Side-chain substitutions in a minibinder against an actinomycete acyl-CoA thioesterase

The starting design was a 78-residue minibinder that met its target, an acyl-CoA thioesterase from Actinomycetes, with a strand and a helix. All structures and changes in binding described here were computed, and none was checked by experiment.

Target sequence: MAFEAQIPMRWGDMDTYGHINNAVFVTYLEQARVAAFASRPTDQTGNRMLSSGIVVVEHTIRYRRQVPFSSTPLRAVLWIGEVKSASYTTHYELWNDSAQPPELAATASTILAPINFETGRPRRLTPEEREYLLSFTAPEGSD

Starting design: GPPEAAAKLKAFFARMKEDYREELARRFRLSPDNALSVEDDGNRVTIRYRDVKTGRDVTLTVVLDDDGRIAQLRVVYQ

Structure prediction before any mutation:
């Protein structure tokens, strides 16, 4: 099931015309990931899956509509697409819910890779990490 | 970095709305000083640079709309 989060807009995110500056959206993607993966499991030693040693490999963002600044948060819809042995892709839709009807403001993807904390080199996802990631399925009608 | 890359980045920045240019430069730590190459194919501008904080090469690909705002952004960390 896709994850849904409310991402507050900050006053400082606004351009001189009252719209959210598009370059800020990378920060919103990070906030969405933090919210989505807050529920990640821990093992008996207290280590959370995907906690340390995750690096961003790539962001891709397509901006569909400008977003006016609003006290209404952006609605982030997040799911996992491809899960490879040593990387995974997070997909996002960012919705402007202050619009009537709500407007899809942006679509995005982030490729993430786990690393070995001590060596800094790529590591494989564990079967448990893979299973957890695959639980975040696409919303109906998305590709 | 190379003077040609610096000049091309300045030309690209001149096409962007000021707020967008400033935020992009700040957020990605990009300046004419650390640009390694800039390629403009008439639609997409691809900038390779070295992030001074991390020492990693980064490739930004940017498409602007007619108002000089960012329409698409791709970031690849080496």
């Amino acid at each position: 099931m896709a994850f849904e989060a409310q991402i507050p807009m900050r006053w400082g995110d606004m351009d001189t015309y009252g719209h959210i500056n598009n370059a800020v959206f990378v920060t919103y993607l990070e906030q969405a990931r933090v919210a989505a993966f807050a529920s990640r499991p821990t093992d008996q030693t207290g280590n959370r899956m995907l906690s340390s040693g995750i690096v961003v490999v790539e962001h891709t963002i397509r901006y569909r509509r400008q977003v006016p600044f609003s006290s209404t948060p952006l609605r982030a819809v997040l799911w996992i697409g491809e899960v490879k042995s040593a990387s995974y892709t997070t997909h996002y839709e960012l919705w402007n819910d202050s619009a009537q009807p709500p407007e899809l403001a942006a679509t995005a993807s982030t490729i993430l890779a786990p690393i070995n904390f001590e060596t800094g080199r790529p590591r494989r996802l564990t079967p448990e990490e893979r299973e957890y990631l695959l639980s975040f399925t696409a919303p109906e009608g998305s590709d | 970095g190379p003077p040609e890359a610096a000049a091309k980045l300045k030309a690209f920045f001149a096409r962007m709305k000021e707020d967008y240019r400033e935020e992009l430069a700040r957020r990605f730590r990009l300046s004419p000083d650390n640009a390694l190459s800039v390629e403009d194919d008439g639609n997409r501008v691809t900038i390779r640079y070295r992030d001074v904080k991390t020492g990693r090469d980064v490739t930004l690909t940017v498409v602007l709309d007619d108002d000089g705002r960012i329409a698409q952004l791709r970031v690849v960390y080496q």

The binder's fourth strand paired with a target strand, A71, L73, V75 and Y77 making backbone hydrogen bonds to target Y63, I61, H59 and V57, respectively. Its second helix, through D19, Y20, E23 and R27, lay against the target loop carrying D15 and T16 and the region from N21 to T27.

The first step was F28L, in the binder's second helix, where the phenylalanine only grazed target V26. When leucine was put in, predicted affinity rose, and the substitution was kept. L28 had no lasting contact with the target, so the contacts did not explain the gain. The smaller residue may have let the helix settle differently.

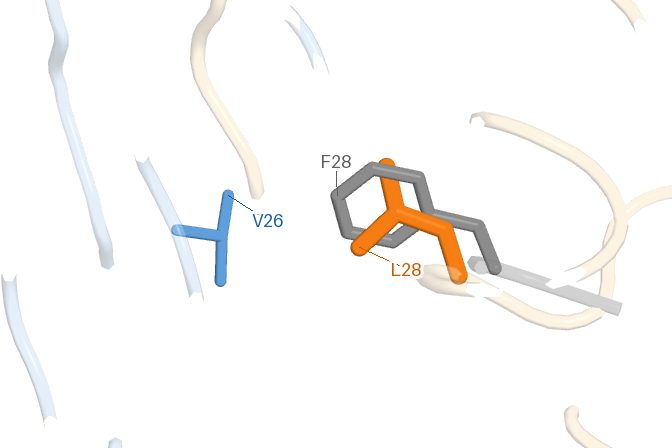
F28L beside target V26, with the old side chain in gray, the new one in orange and target residues in blue. Here and below, any dashes link polar atoms that lie close in one sampled model; a bond that most other predictions lack is treated as absent in the text.

Q72P replaced a glutamine in the binder's pairing strand that lay against target R62. Given this substitution, the binder was expected to bind far worse, and it was discarded. No reliable complex could be modelled. Proline lacks an amide hydrogen and restricts the backbone, so it probably distorted the strand.

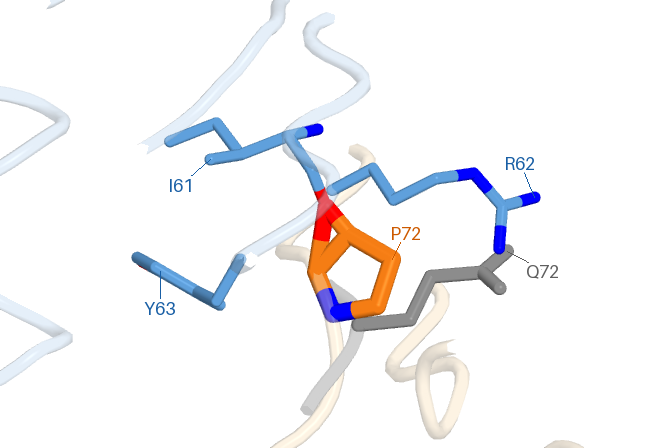
Q72P with target I61, R62 and Y63.

Y20Q changed a tyrosine in the binder's helix that rested on target N21. With glutamine in place, the model indicated better binding, and this became the best design so far. Q20 lay against target N22 instead, and binder E23 regained contact with target A23, although some contacts elsewhere disappeared. A slimmer, flexible polar side chain may have suited these asparagines better than a ring.

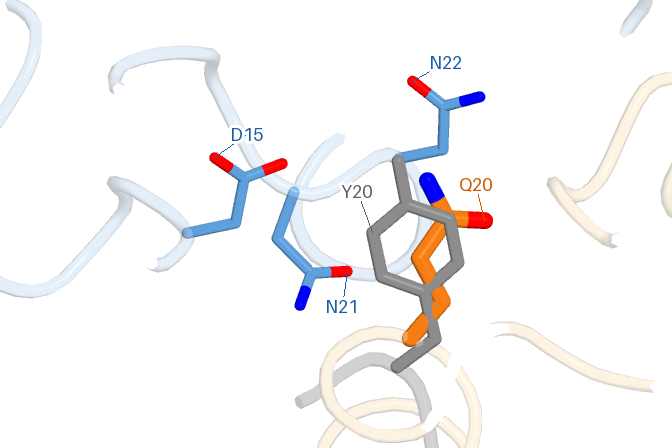
Y20Q with target D15, N21 and N22.

The next step combined I70F and Q72F. Binder I70, in the loop before the strand, touched target Y63 and hydrogen-bonded to N22 through its backbone, while Q72 touched target R62. The pair left predicted binding about the same and was not retained. F70 added contacts with target N22 and A23, and F72 with T60, but the binder's helix lost contacts with N22, A23 and V24. These changes may have cancelled, and the two effects could not be separated.

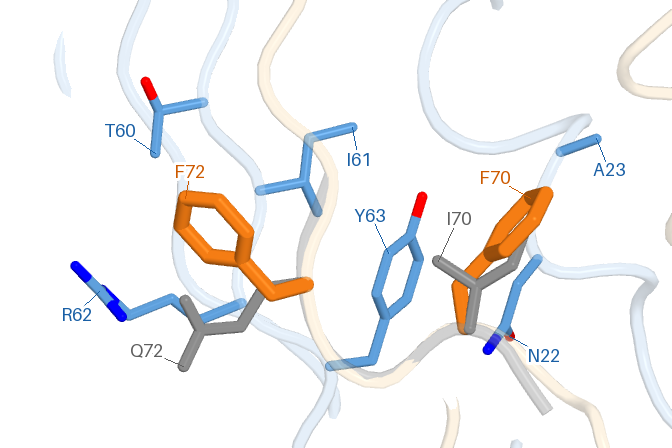
I70F and Q72F with target N22, A23, T60, R62 and Y63.

L73R altered a binder leucine that both paired with target I61 and packed against it. Once arginine was introduced, the design became a far weaker binder in the prediction and was dropped. The model found no dependable placement for it. A long, charged side chain was probably hard to bury against this hydrophobic part of the target.

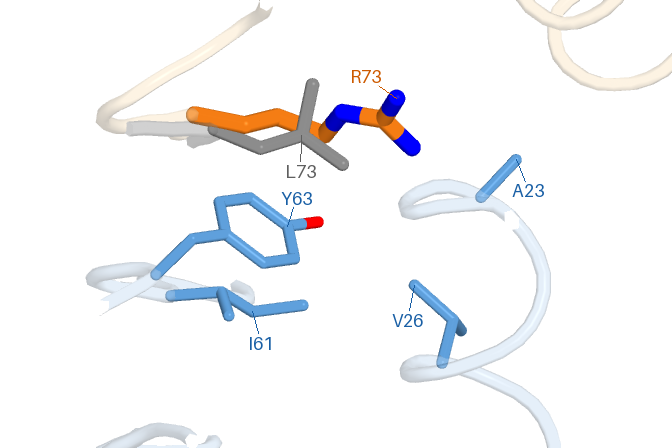
L73R with target A23, V26, I61 and Y63.

D19S shortened an aspartate in the binder's helix that touched target D15 and hydrogen-bonded to the backbone of T16, its own backbone bonding to N21. When serine was put in, computed affinity held about level, and aspartate stayed. S19 kept only the bond to target N21, suggesting that the aspartate's side-chain contacts brought little net benefit.

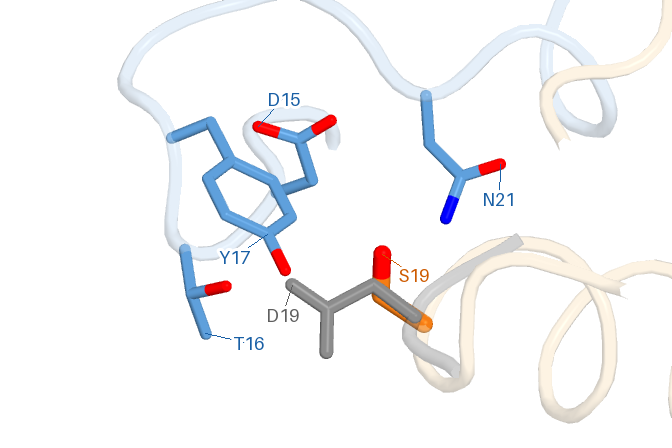
D19S with target D15, T16, Y17 and N21.

I70Y returned to the binder isoleucine that lay on target Y63 and bonded to N22. Given tyrosine, the binder was predicted to bind worse, so isoleucine remained. Y70 preserved both interactions, packed on target N22 and hydrogen-bonded to the backbone of A23, but binder E23 lost target V24 and binder L73 lost its packing on target I61. The new bond may not have repaid the disturbance of those neighbours.

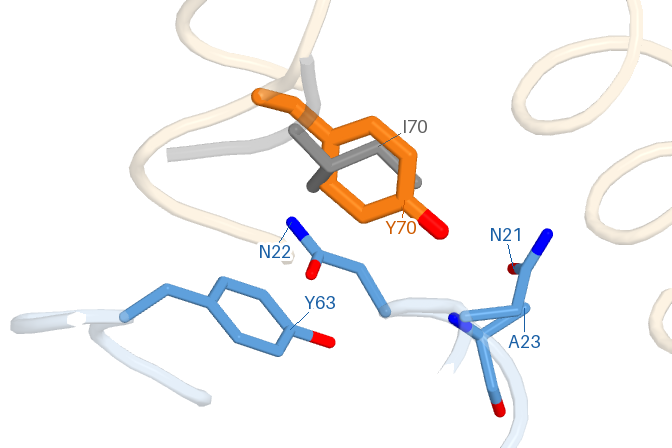
I70Y with target N21, N22, A23 and Y63.

V76I enlarged a valine in the binder's strand that touched target E58. With isoleucine in place, modelled binding was essentially the same, and the substitution was set aside. I76 made the same contact, so its extra carbon apparently found nothing useful to fill.

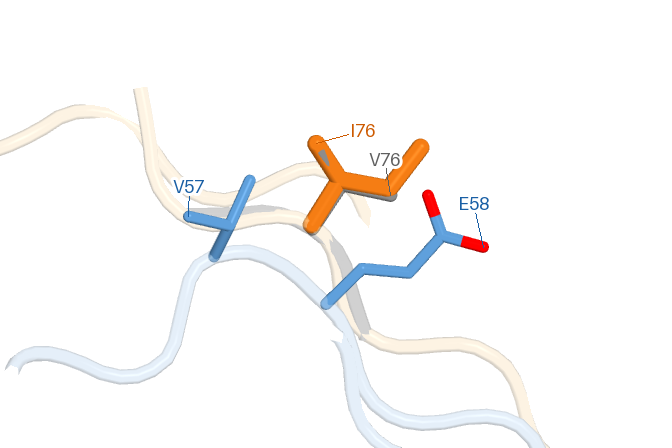
V76I with target V57 and E58.

E23P replaced a glutamate in the binder's helix that spanned target N21, A23 and V24. It rendered the binder less potent in the prediction and was rejected. Of those partners P23 retained only N21, and binder Q20 lost target N22. The shorter reach was a likely cause, perhaps compounded by proline straining the helix.

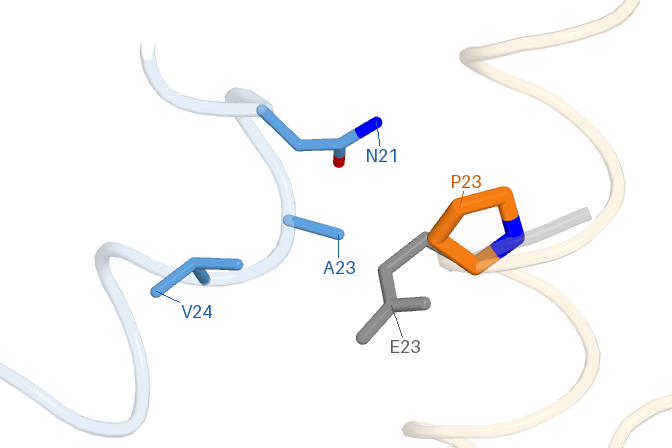
E23P with target N21, A23 and V24.

D19E lengthened the binder aspartate that contacted target D15, T16 and N21. Once it was introduced, the design was predicted to be neither appreciably tighter nor weaker, and it was not adopted. E19 added packing and a hydrogen bond with target T16, but its negative charge lay close to that of D15, which may have offset them.

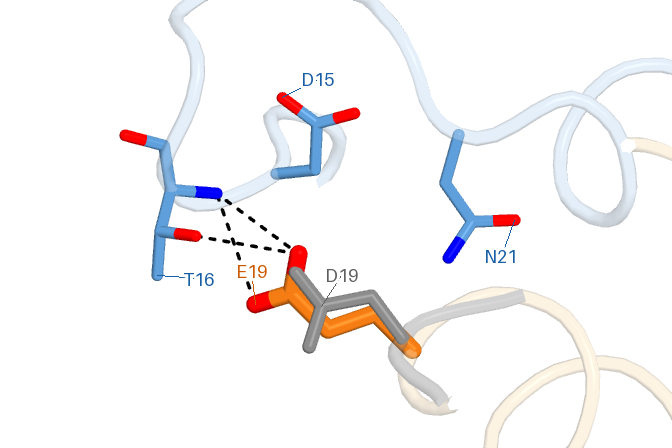
D19E with target D15, T16 and N21.

K17F and Q72E were then made together. Binder K17, in a loop, only brushed target Y17, and Q72 lay against target R62. When both were put in, predicted affinity rose, giving a new best design so far. F17 packed on target D15 and Y17, and E72 formed a salt bridge with R62. Aromatic packing and charge pairing were both reasonable sources of the gain, but neither substitution was tested alone.

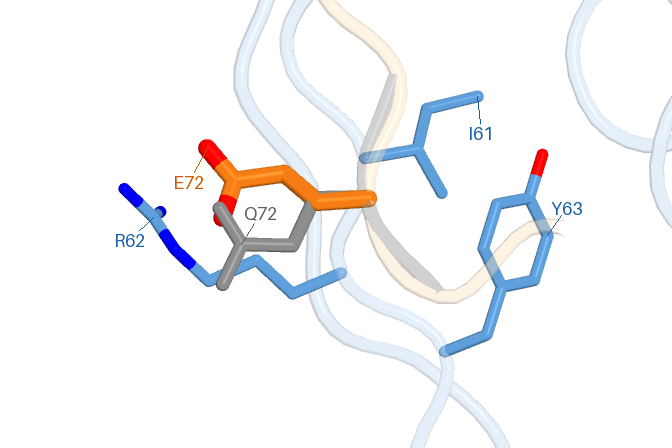
Q72E with target I61, R62 and Y63.

The following step paired D19E with Q20Y. Binder D19 touched target D15 and bonded to T16 and N21, while Q20 rested on N22. Given both, the binder was expected to bind far worse, and neither was kept. E19 retained the hydrogen bonds and Y20 touched target N21 and N22, but binder F17 lost target D15 and binder E23 lost target A23. The earlier results at these positions cast suspicion on the tyrosine, whose ring may have displaced the helix.

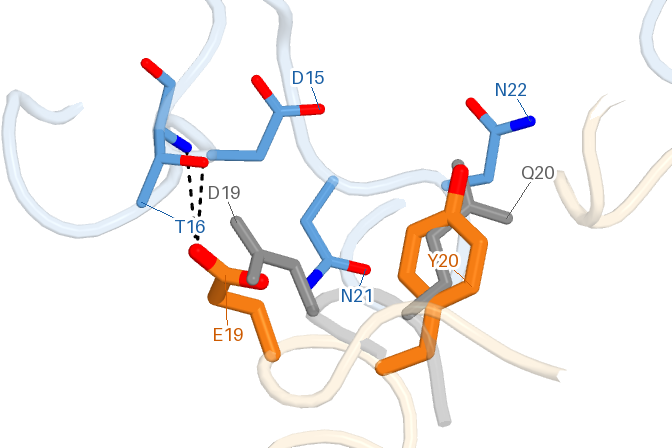
D19E and Q20Y with target D15, T16, N21 and N22.

D19E was next made alone in the best design so far, where the binder's aspartate still bonded to target T16 and N21 and lay near the like charge of D15. With glutamate in place, computed binding was about the same, and aspartate was retained. E19 preserved those interactions and added only packing on T16. This pointed to Q20Y, alone or in concert with E19, as the cause of the preceding loss.

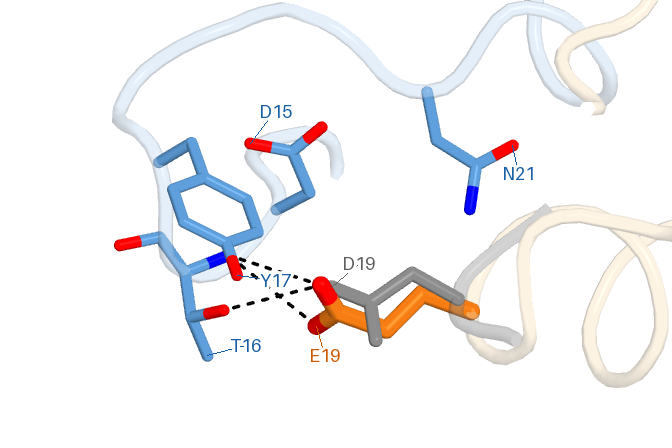
D19E with target D15, T16, Y17 and N21.

E23D and A71I followed as a pair. Binder E23 touched target N21 and A23, and A71 paired through its backbone with target Y63. Together they rendered the binder less potent by prediction and were discarded. I71 kept the pairing, but D23 no longer reached target A23, and the hydrogen bonds from binder D19 to target N21 and binder R27 to target T27 disappeared. Shortening position 23 may again have been costly, although A71I could have contributed.

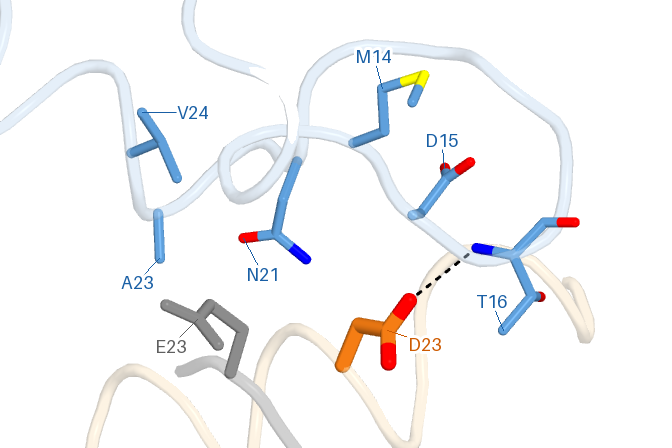
E23D with target D15, T16, N21, A23 and V24.

Y77F removed the hydroxyl from a binder tyrosine that packed on target V56 and paired with V57. Once it was introduced, the design was modelled as neither a tighter nor a weaker binder, and tyrosine stayed. F77 made the same contacts, suggesting that the hydroxyl was dispensable.

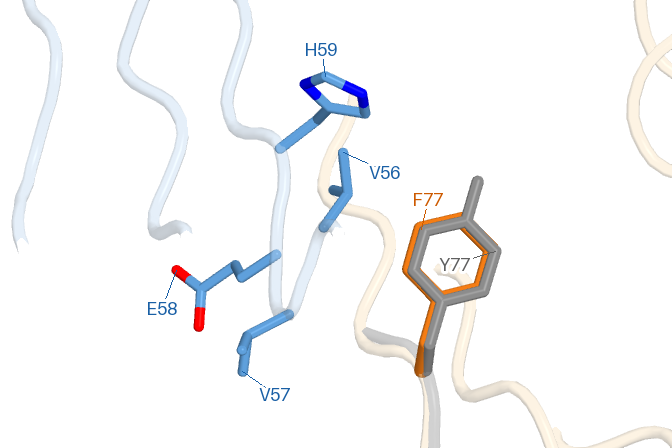
Y77F with target V56, V57, E58 and H59.

Q20W put a large ring in place of the binder glutamine resting on target N22. When tryptophan was put in, predicted affinity fell sharply, and the substitution was rejected. W20 hydrogen-bonded to target D15 and touched N21 and N22, while binder R69 lost its bond to target Q66 and binder R74 its packing on target E58. As with tyrosine, bulk here probably shifted the binder's seating.

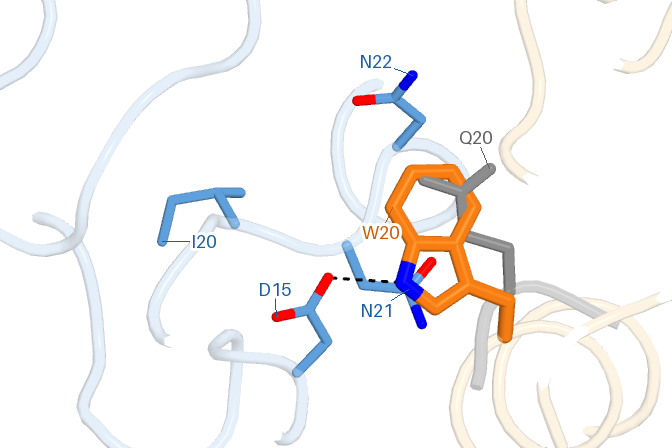
Q20W with target D15, N21 and N22.

The best design overall carried K17F, Y20Q, F28L and Q72E. It was predicted to bind far better than the starting design, and its interface was modelled with confidence.

Final design: GPPEAAAKLKAFFARMFEDQREELARRLRLSPDNALSVEDDGNRVTIRYRDVKTGRDVTLTVVLDDDGRIAELRVVYQ

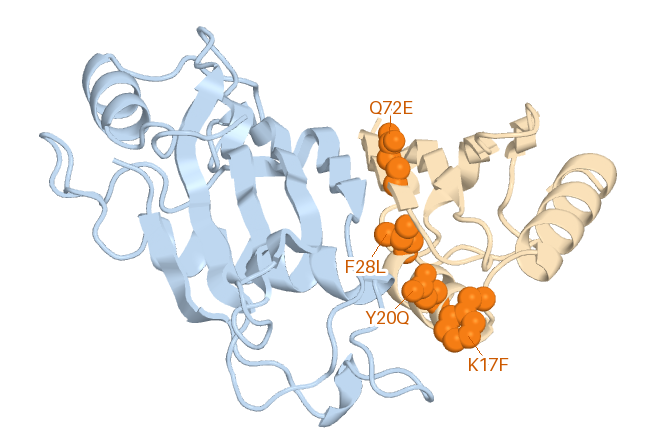
The final complex, with the target in pale blue, the binder in pale orange and side chains that differ from the start as orange spheres.

The predictions favored, above all, an intact binder strand from position 71 to 77, paired with target V57 to Y63. They preferred leucine to arginine at 73, opposite target I61, and strongly disfavored proline at 72. Glutamate at 72, facing target R62, was favored jointly with phenylalanine at 17, against target Y17. Binder R74 supplied another salt bridge, to target E58, but was never varied. Position 76 accepted valine or isoleucine and position 77 tyrosine or phenylalanine, while at 70 isoleucine was preferred to tyrosine.

On the binder's helix, the predictions favored a slim polar residue such as glutamine at 20, beside target N22, with tyrosine and tryptophan best avoided. They favored the reach of glutamate at 23, across target N21 and A23, and leucine over phenylalanine at 28. Position 19 tolerated aspartate, glutamate or serine, each able to make the backbone bond to target N21. Extra contacts from a larger side chain were not in themselves enough to improve predicted binding, especially when neighbouring residues lost theirs.